The target was the transcription regulator AsnC/Lrp ligand binding domain-containing protein from Candidatus Bathyarchaeota archaeon.

Target sequence: MVRAVVLVRCRAGTYKDVIRRLREMENVKLVFSSLGAYDVVSKIEGKNLSEIAKVVRTIRSLKNVNFTETLVEVEAEGVSK

Starting antibody Fv, numbered sequentially along each chain: VH: DVQLQESGPSLVKPSQTLSLTCSVTGDFKKDDDLSWIRKFPGNRLEYMGYVDNDHDKYYNPSLKSRISITRDTSKNQYYLDLNSVTTEDTATYYCANGRKQYWGQGTLVTVSA VL: DIVLTQSPATLSVTPGNSVSLSCRASQSVGALLHWYQQKSHESPRLLIKFAALQHSGIPSRFSGSGSGTDFTLSINSVETEDFGMYFCQQHDDDSFTFGGGTKLEIK

Predicted structure:
């Protein structure tokens, strides 16, 4: 299971619509509005990086999404117990 | 999982109100909405409208003056009322969740004198 | 309302062959287009969400592509169970319009 966070900048006045559309995606596990450089934050999951890439492209294709930044989770190597 | 089931009369006379109930069982997500869709003879689908968890509603403009969609959260039931029906309202009526992954089996409603 | 035009209206195919079904929107819907299958006497079955995201449990032979106004559902190596109606639906505005459907039938 691959996890990522997608930070979303929306067209003015549209962040609620964007949240609603994101909640329709099975890969989107958590979504909320934010203040600052980004309007919406979403957590996504996929079986591999190829699926994550498809989800990110889908989010970027939404008409009210201006910009996204994707942070893919990686496991830290060498972290001891 | 979620199960949806439509119920109501199979025959309605012209000018009367068509009233259907969608009963929901299982783990229906609280932020999801409930939609009504109908399929006419000839396989044409029409989206009728939805009601969300906040009781906000959207209606297809072609039906807006005749349609009412409501919910009773204590019974996990959703209702469709379509006023002043004509034979053109003969169709199979479905309820579905807003994410469309779950649909009822459909109920055929015939409007005839 | 956003109009969805599906073509062809009927598509005859021999099992084992691959097909593509078209859906064209009257204005851009971004990626907000879903595909459904409906067999006789059954409820619609969601196949593809957001043009290209396969719904869980759907066989991998079904795939979707496109954005904006032109969308395609592809079925690789059609099986006998795949025959039936296929509909697209837009989720861009609250009219949630369906296309007129494509009937997939055995050749």
């Amino acid at each position: 299971m691959v996890r990522a966070v997608v930070l979303v900048r929306c067209r003015a006045g549209t962040y609620k619509d964007v949240i609603r559309r994101l909640r329709e995606m099975e890969n989107v596990k958590l979504v909320f509005s934010s203040l600052g450089a980004y309007d919406v934050v979403s957590k996504i999951e996929g079986k591999n990086l190829s699926e994550i890439a498809k989800v990110v492209r889908t989010i970027r294709s939404l008409k009210n999404v201006n910009f996204t930044e994707t942070l893919v989770e990686v496991e830290a190597e060498g972290v001891s117990k | 999982d979620v199960q949806l089931q439509e119920s109501g009369p199979s025959l309605v006379k012209p000018s009367q109100t068509l009233s259907l109930t969608c009963s929901v069982t299982g783990d229906f997500k609280k932020d999801d909405d409930l939609s009504w869709i109908r399929k006419f003879p000839g396989n044409r689908l029409e989206y009728m409208g939805y009601v969300d968890n906040d009781h906000d509603k959207y209606y297809n403009p072609s039906l807006k003056s005749r349609i009412s969609i409501t919910r009773d959260t204590s019974k996990n039931q959703y209702y469709l009322d379509l006023n002043s029906v004509t034979t053109e309202d003969t169709a199979t009526y479905y309820c579905a969740n807003g994410r469309k992954q779950y649909w009822g089996q459909g109920t055929l409603v015939t409007v005839s004198a | 309302d956003i109009v969805l035009t599906q073509s062809p209206a009927t598509l005859s195919v021999t099992p084992g062959n691959s097909v593509s079904l078209s859906c064209r929107a009257s204005q851009s819907v971004g990626a907000l287009l879903h595909w459904y299958q409906q067999k006789s006497h059954e409820s619609p079955r969601l196949l593809i969400k957001f043009a290209a995201l396969q719904h869980s449990g759907i066989p991998s032979r079904f795939s979707g592509s496109g954005s904006g106004t032109d969308f395609t559902l592809s079925i690789n190596s059609v099986e006998t169970e795949d025959f039936g109606m296929y509909f697209c639906q837009q989720h861009d505005d609250d009219s949630f319009t369906f296309g007129g459907g494509t009937k997939l039938e055995i050749k």

All structures and binding effects described here were predicted by computation, and none was measured.

The first candidate changed VH D to S at position 31, VH R to K at 99, VL F to L at 50 and VL H to K at 55. In the parent, the starting design, both VH residues had bonded to target R23, VL F50 had rested against target E24, M25 and T58, and VL H55 had hydrogen-bonded to target E26. When these replacements went in, predicted affinity fell. No reliable pose emerged, so the loss could not be traced to any one of them.

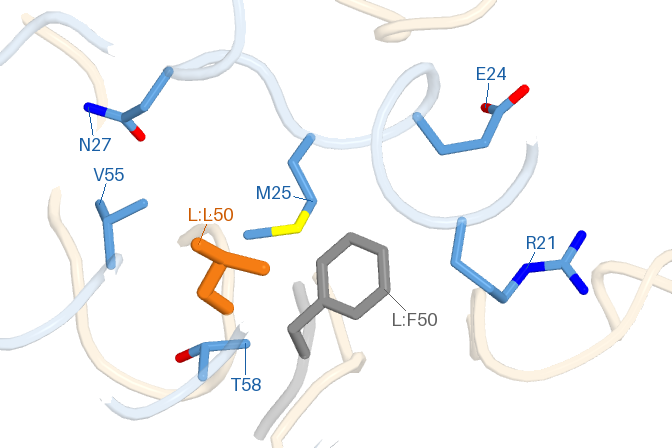
VL F to L at position 50 near target E24, M25 and T58, with the old side chain gray, the new one orange and target residues blue. Each close-up shows one of several predicted models, with close polar atoms joined by dashes; only those that persist from model to model count as bonds in the text.

The second candidate changed VL F to I at position 50 and VL D to Y at 94, where the aspartate had formed a salt bridge with target R20. With these in place, the binder was predicted to underperform the parent by a wide margin. Its placement was uncertain, but giving up a packing ring and a charge pair together may have been costly.

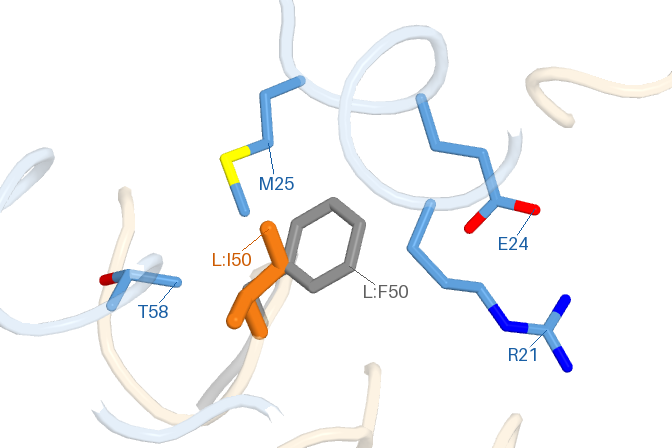
VL F to I at position 50, laid onto the parent's pose beside target E24, M25 and T58.

Next came VH D to M at position 31, VH Q to F at 101, VL F to T at 50 and VL D to S at 92. VH D31 had paired with target R23 and VL D92 with target K63, while VH Q101 had no lasting contact. Computed affinity came out behind the parent's. There was no dependable pose, though removing two paired acids and the ring offered a plausible reason.

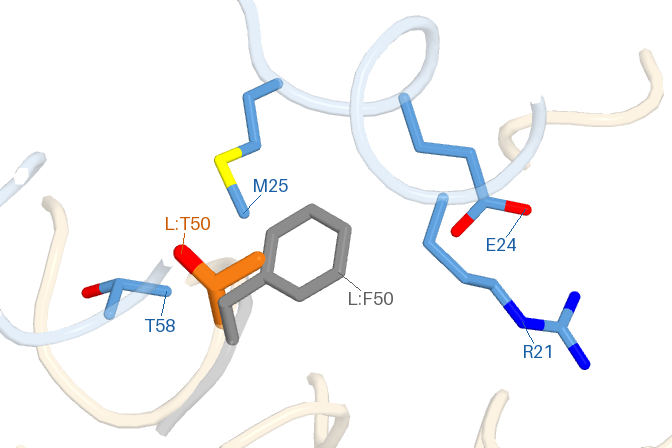
VL F to T at position 50, overlaid on the parent's pose near target E24, M25 and T58.

The fourth candidate changed VL alone: G to R at position 30, A to K at 31, F to L at 50 and D to N at 92. VL G30 and A31 had only grazed target S61, the latter also T58. Afterwards the binder was expected to hold the target far more loosely than the parent. The pose was unresolved; added positive charge near target K63 may have compounded the loss of the ring.

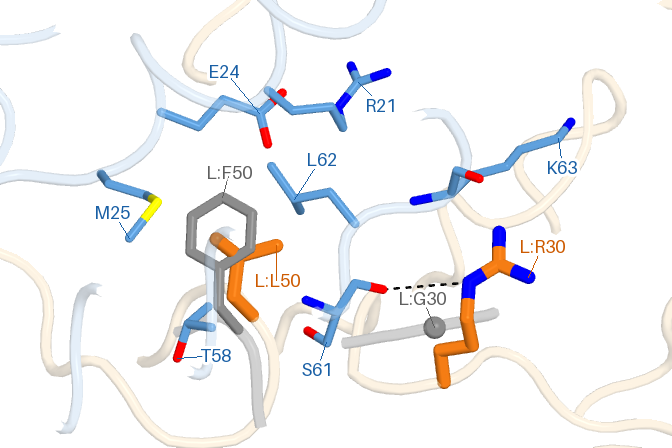
VL F to L at position 50 and G to R at 30, with target M25, T58, S61 and K63.

The fifth made VL replacements of L to Q at position 32, H to D at 55, S to N at 56 and D to Q at 92. VL L32 had leaned on target R21 and L62, VL H55 and S56 had hydrogen-bonded to target E26, and VL D92 had engaged target R21 and K63. Predicted affinity held, and the parent was kept. VL Q32 hydrogen-bonded to target R21, VL Q92 made a backbone hydrogen bond with target K63, and VH D54 paired with target K16. These gains may have offset the lost salt bridge and the acidic VL D55 now beside target E26.

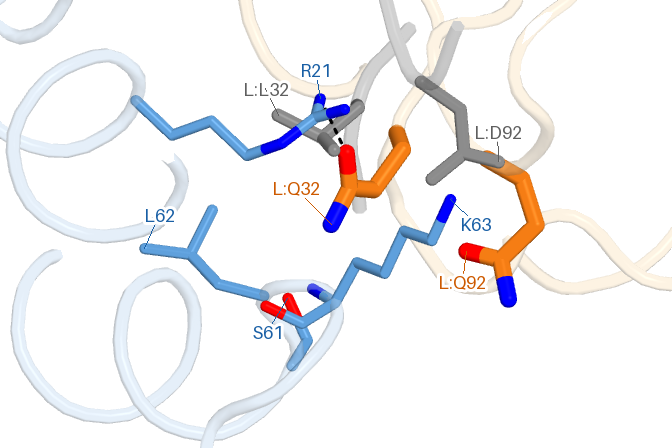
VL L to Q at position 32 and D to Q at 92, with target R21, L62 and K63.

The sixth changed VL L to S at position 53 and VL H to L at 91. The leucine had nestled against target M25, K54, V55 and T58, and the histidine had made a backbone hydrogen bond with target R21. So modified, the binder was predicted to fall far short of the parent. No trustworthy pose resulted, but a small polar serine would probably cover that partly hydrophobic patch poorly.

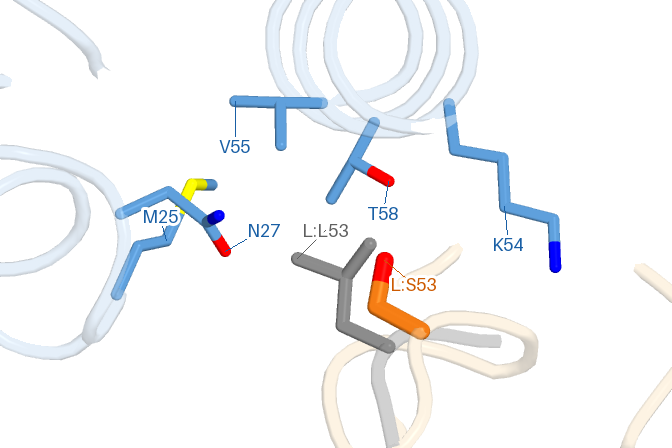
VL L to S at position 53, laid onto the parent's pose against target M25, K54, V55 and T58.

The seventh changed VL K to F at position 49 and VL S to G at 56. The framework lysine had hydrogen-bonded to the backbone of target E24, and the serine had a backbone hydrogen bond with target E26. Modelled affinity trailed the parent's, with no settled pose. A phenyl ring cannot donate lysine's hydrogen bond, and glycine may have loosened the loop.

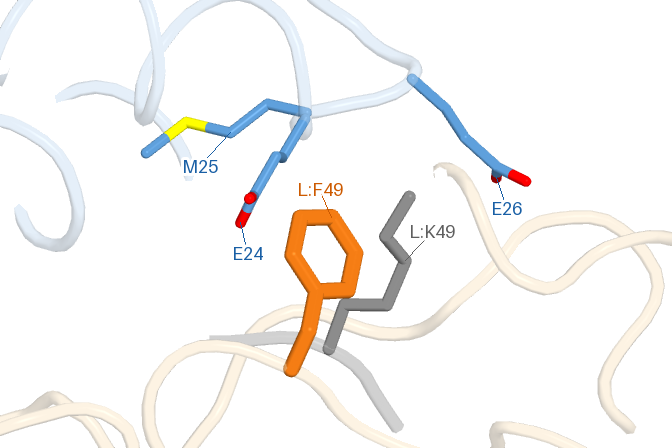
VL K to F at position 49, overlaid on the parent's pose beside target E24, M25 and E26.

The eighth combined VH Y to R at position 50 with VL L to F at 53, H to G at 91 and D to Y at 94. VH Y50 and VL D94 had both bonded to target R20, VL H91 to target R21, and VL L53 had covered the patch around target V55. The binder was expected to hold on about as tightly as the parent, which stayed. VH R50 sat near the like-charged target R20, but VL F53 still touched target K54 and V55, and VL Y94 lay against target D17 and R21 while hydrogen-bonding to N64. The new contacts apparently balanced the losses.

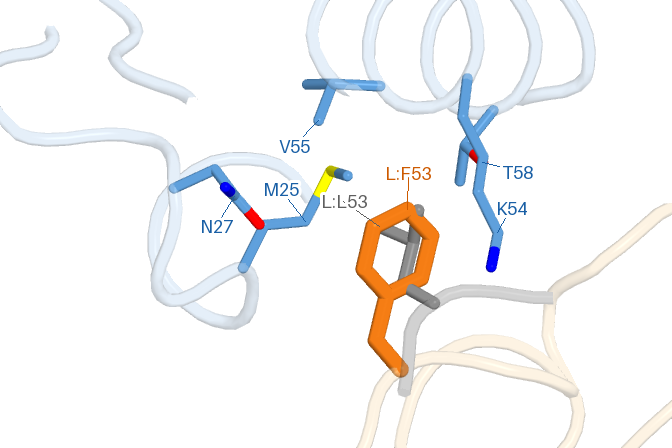
VL L to F at position 53, with target M25, K54, V55 and T58.

The ninth changed VL F to L at both positions 50 and 96. The first ring had lain on target E24, M25 and T58, while the second had merely brushed target R21. Predicted affinity dropped sharply, and the binder could not be placed reliably. The more engaged ring at VL 50 was the likelier cause, although it was not tested alone.

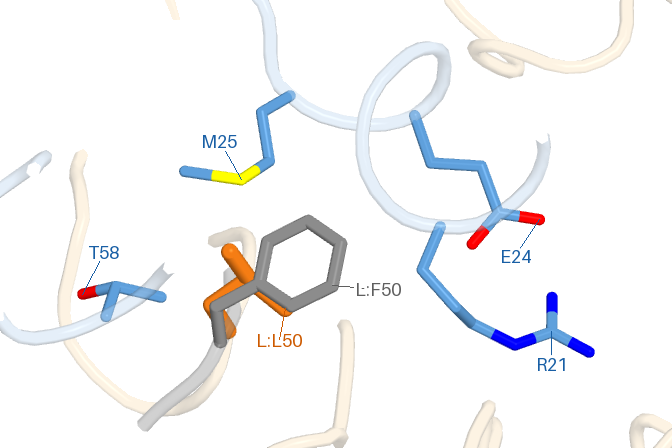
VL F to L at position 50, with target R21, E24, M25 and T58.

The tenth changed VL L to Y at position 53, which had faced the patch around target V55, and VL D to W at 94, the partner of target R20. With these in place, the binder was predicted to perform far below the parent. Lacking a credible pose, the contacts gave no explanation. Bulk alone seemed insufficient, since the eighth candidate had tolerated rings at both positions.

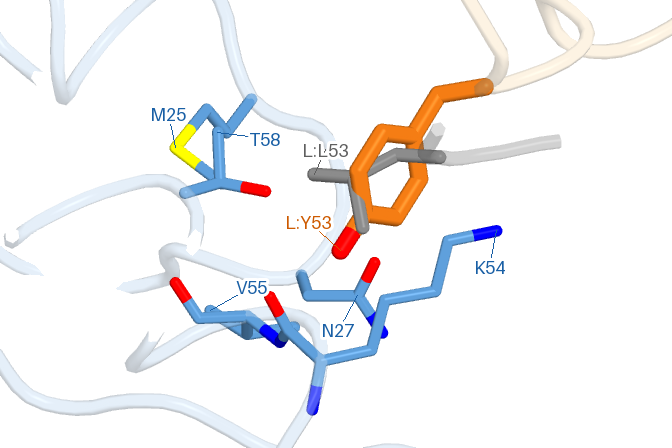
VL L to Y at position 53, near target M25, K54, V55 and T58.

The eleventh changed VH N to Y at position 53, which had no stable contact, and VL F to A at 96, which had just reached target R21. Computed affinity came out far ahead, and this candidate became the parent. VH Y53 hydrogen-bonded to target R23, and VL A52 gained a backbone hydrogen bond with target K54. Tyrosine probably spanned a gap that asparagine could not, though the smaller VL A96 may also have helped the binder settle.

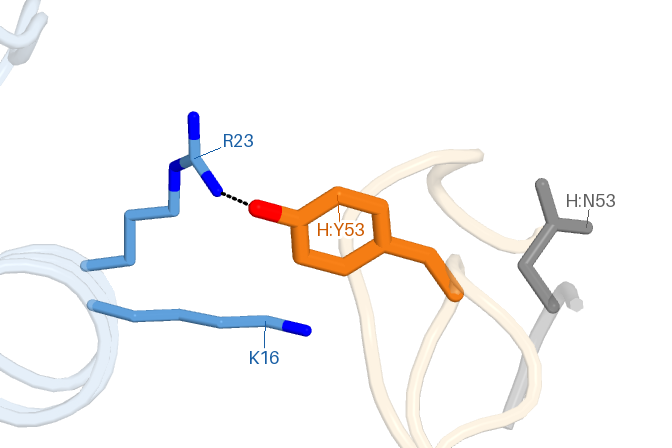
VH N to Y at position 53, with target K16 and R23.

The twelfth changed VH Y to D at position 53, the new contact with target R23, and VL F to N at 50, whose ring now touched target R21, E24, M25, T58 and L62. The binder was expected to grip much more loosely than the parent. VH D53 formed a salt bridge with target R23, but VL N50 reached only target T58, and VL L53 came away from target M25 and T58. New charge pairs, here and elsewhere, seemingly could not replace the lost packing.

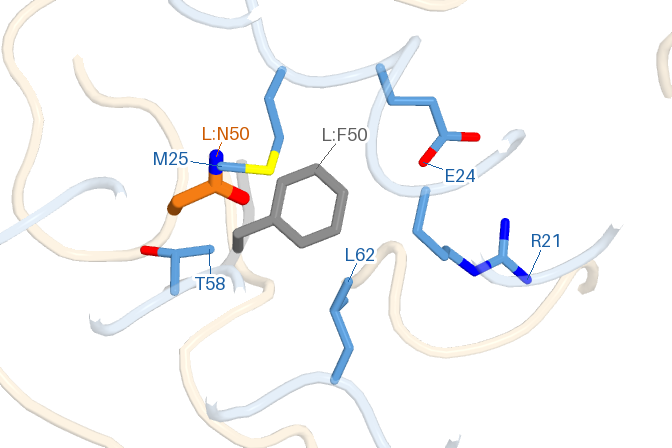
VL F to N at position 50, with target R21, E24, M25, T58 and L62.

The thirteenth changed VH D to E at position 54 and VH G to N at 98. The aspartate had paired with target K16, and the glycine had skimmed target E24. Predicted affinity rose, and both replacements were carried forward. Neither new residue touched the target steadily, so the benefit was probably indirect. VH Y58 settled on target R20, VL D94 regained its salt bridge to that arginine, and VL D92 recovered its backbone hydrogen bond with target R21.

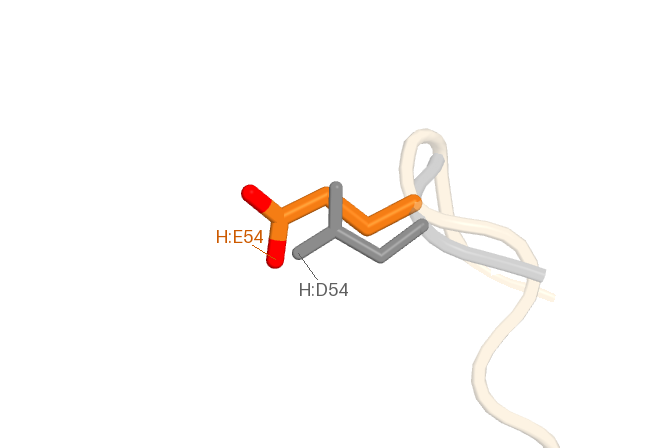
VH D to E at position 54, with the parent laid onto the new pose and no target residue near enough to draw.

The fourteenth changed VH D to Y at position 31, VH R to K at 99, VL A to V at 31 and VL A to S at 52. VH D31 had a backbone hydrogen bond with target R23, and VH R99 had bonded to the target backbone at R23, M25, E26 and V28, close to the like-charged K29. The alanines had grazed target S61 and K54, respectively. The binder was predicted to outperform the parent and took its place.

VH Y31 kept the backbone bond, while VH K99 lay along target M25 and E26 and still bonded to V28. VL V31 pressed on target S61, and VL S52 made a backbone hydrogen bond with target K54. Less repulsion from target K29 and a closer fit on the VL side may both have contributed.

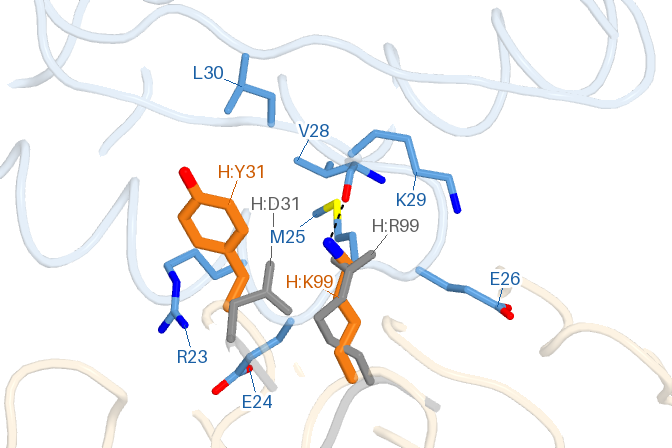
VH R to K at position 99 and D to Y at 31, with target R23, M25, E26, V28 and K29.

The fifteenth changed VH Y to V at position 58, which had rested on target R20, and VL F to N at 50, which had covered target E24, M25, T58 and L62. Modelled affinity came out behind the parent's. The pose shifted, VH V58 scarcely reached target R20, and VL N50 again kept only target T58. Both shorter side chains probably left too much surface uncovered.

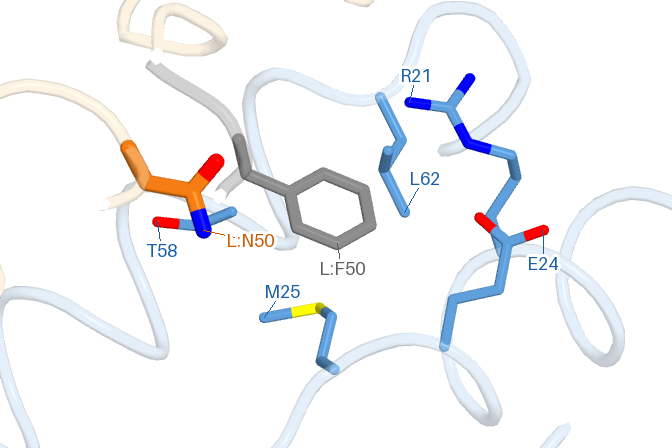
VL F to N at position 50, beside target E24, M25, T58 and L62.

The sixteenth changed VH Y to E at position 58, the ring on target R20, and VL D to R at 92, the acid paired with target K63. Afterwards the binder was expected to hold on far more loosely than the parent. VH E58 found no steady partner, VL R92 put positive charge beside target K63, and salt bridges to target R20 and R23 disappeared. Repulsion and lost packing may together have unsettled the wider interface.

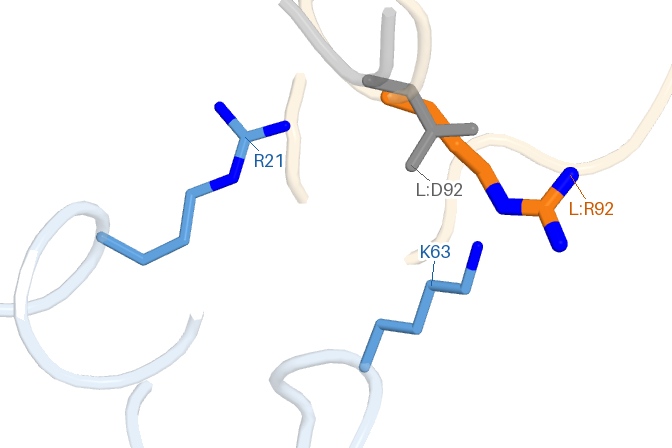
VL D to R at position 92, with target R21 and K63.

The seventeenth changed VL L to I at position 32, which had touched target R21, and VL D to G at 92, the partner of target K63. With these introduced, predicted affinity fell. VL I32 contacted target R21 and L62, but VL G92 only brushed target R21, and VH D33 lost its salt bridge with target R23. The missing charge pairs seemed a likelier cause than the isoleucine.

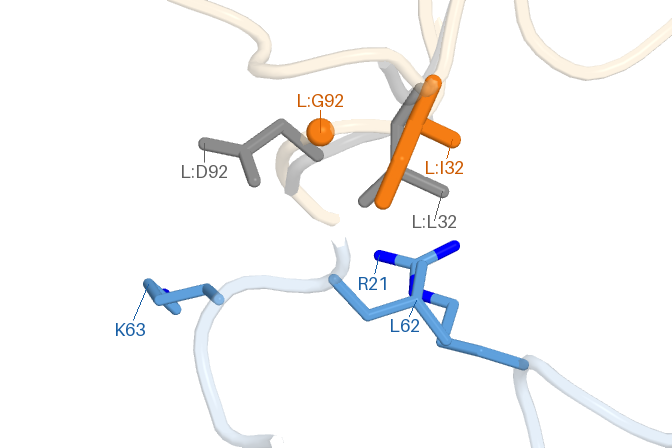
VL L to I at position 32 and D to G at 92, with target R21, L62 and K63.

The fourteenth candidate was the best overall, with a confidently modelled interface and predicted binding far better than the starting design's. It carried VH Y31, Y53, E54, N98 and K99, together with VL V31, S52 and A96.

Its sequence: VH: DVQLQESGPSLVKPSQTLSLTCSVTGDFKKYDDLSWIRKFPGNRLEYMGYVDYEHDKYYNPSLKSRISITRDTSKNQYYLDLNSVTTEDTATYYCANNKKQYWGQGTLVTVSA VL: DIVLTQSPATLSVTPGNSVSLSCRASQSVGVLLHWYQQKSHESPRLLIKFASLQHSGIPSRFSGSGSGTDFTLSINSVETEDFGMYFCQQHDDDSATFGGGTKLEIK

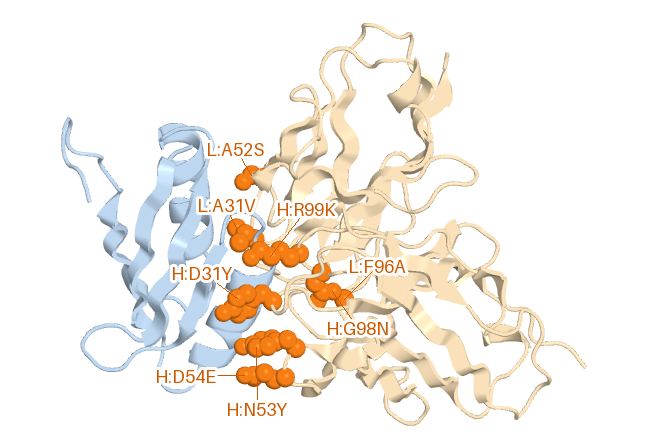
The whole final complex, with the target pale blue, the binder pale orange and side chains that differ from the start as orange spheres.

The predictions favored hydrophobic cover for the target surface around M25, V55, T58 and L62, supplied by an aromatic F at VL 50 and a nonpolar L at VL 53. They favored acids at VH 33, VL 92 and VL 94, facing target R23, K63 and R20, respectively, with tyrosines at VH 50 and 58 on target R20 and at VH 53 on target R23. Hydrogen bonds from VL K49, H55 and S56 and VH K99 held the target stretch from E24 to V28.

The clearest thing to avoid was giving up VL F50, since every candidate that did so was predicted to lose ground. The predictions also disfavored candidates with positive charge at VL 92, serine or tyrosine at VL 53, or no ring at VH 58. The acids at VL 92 and 94 were replaced without predicted loss only when other polar contacts appeared. Because replacements always came in groups, each of these preferences remained an inference.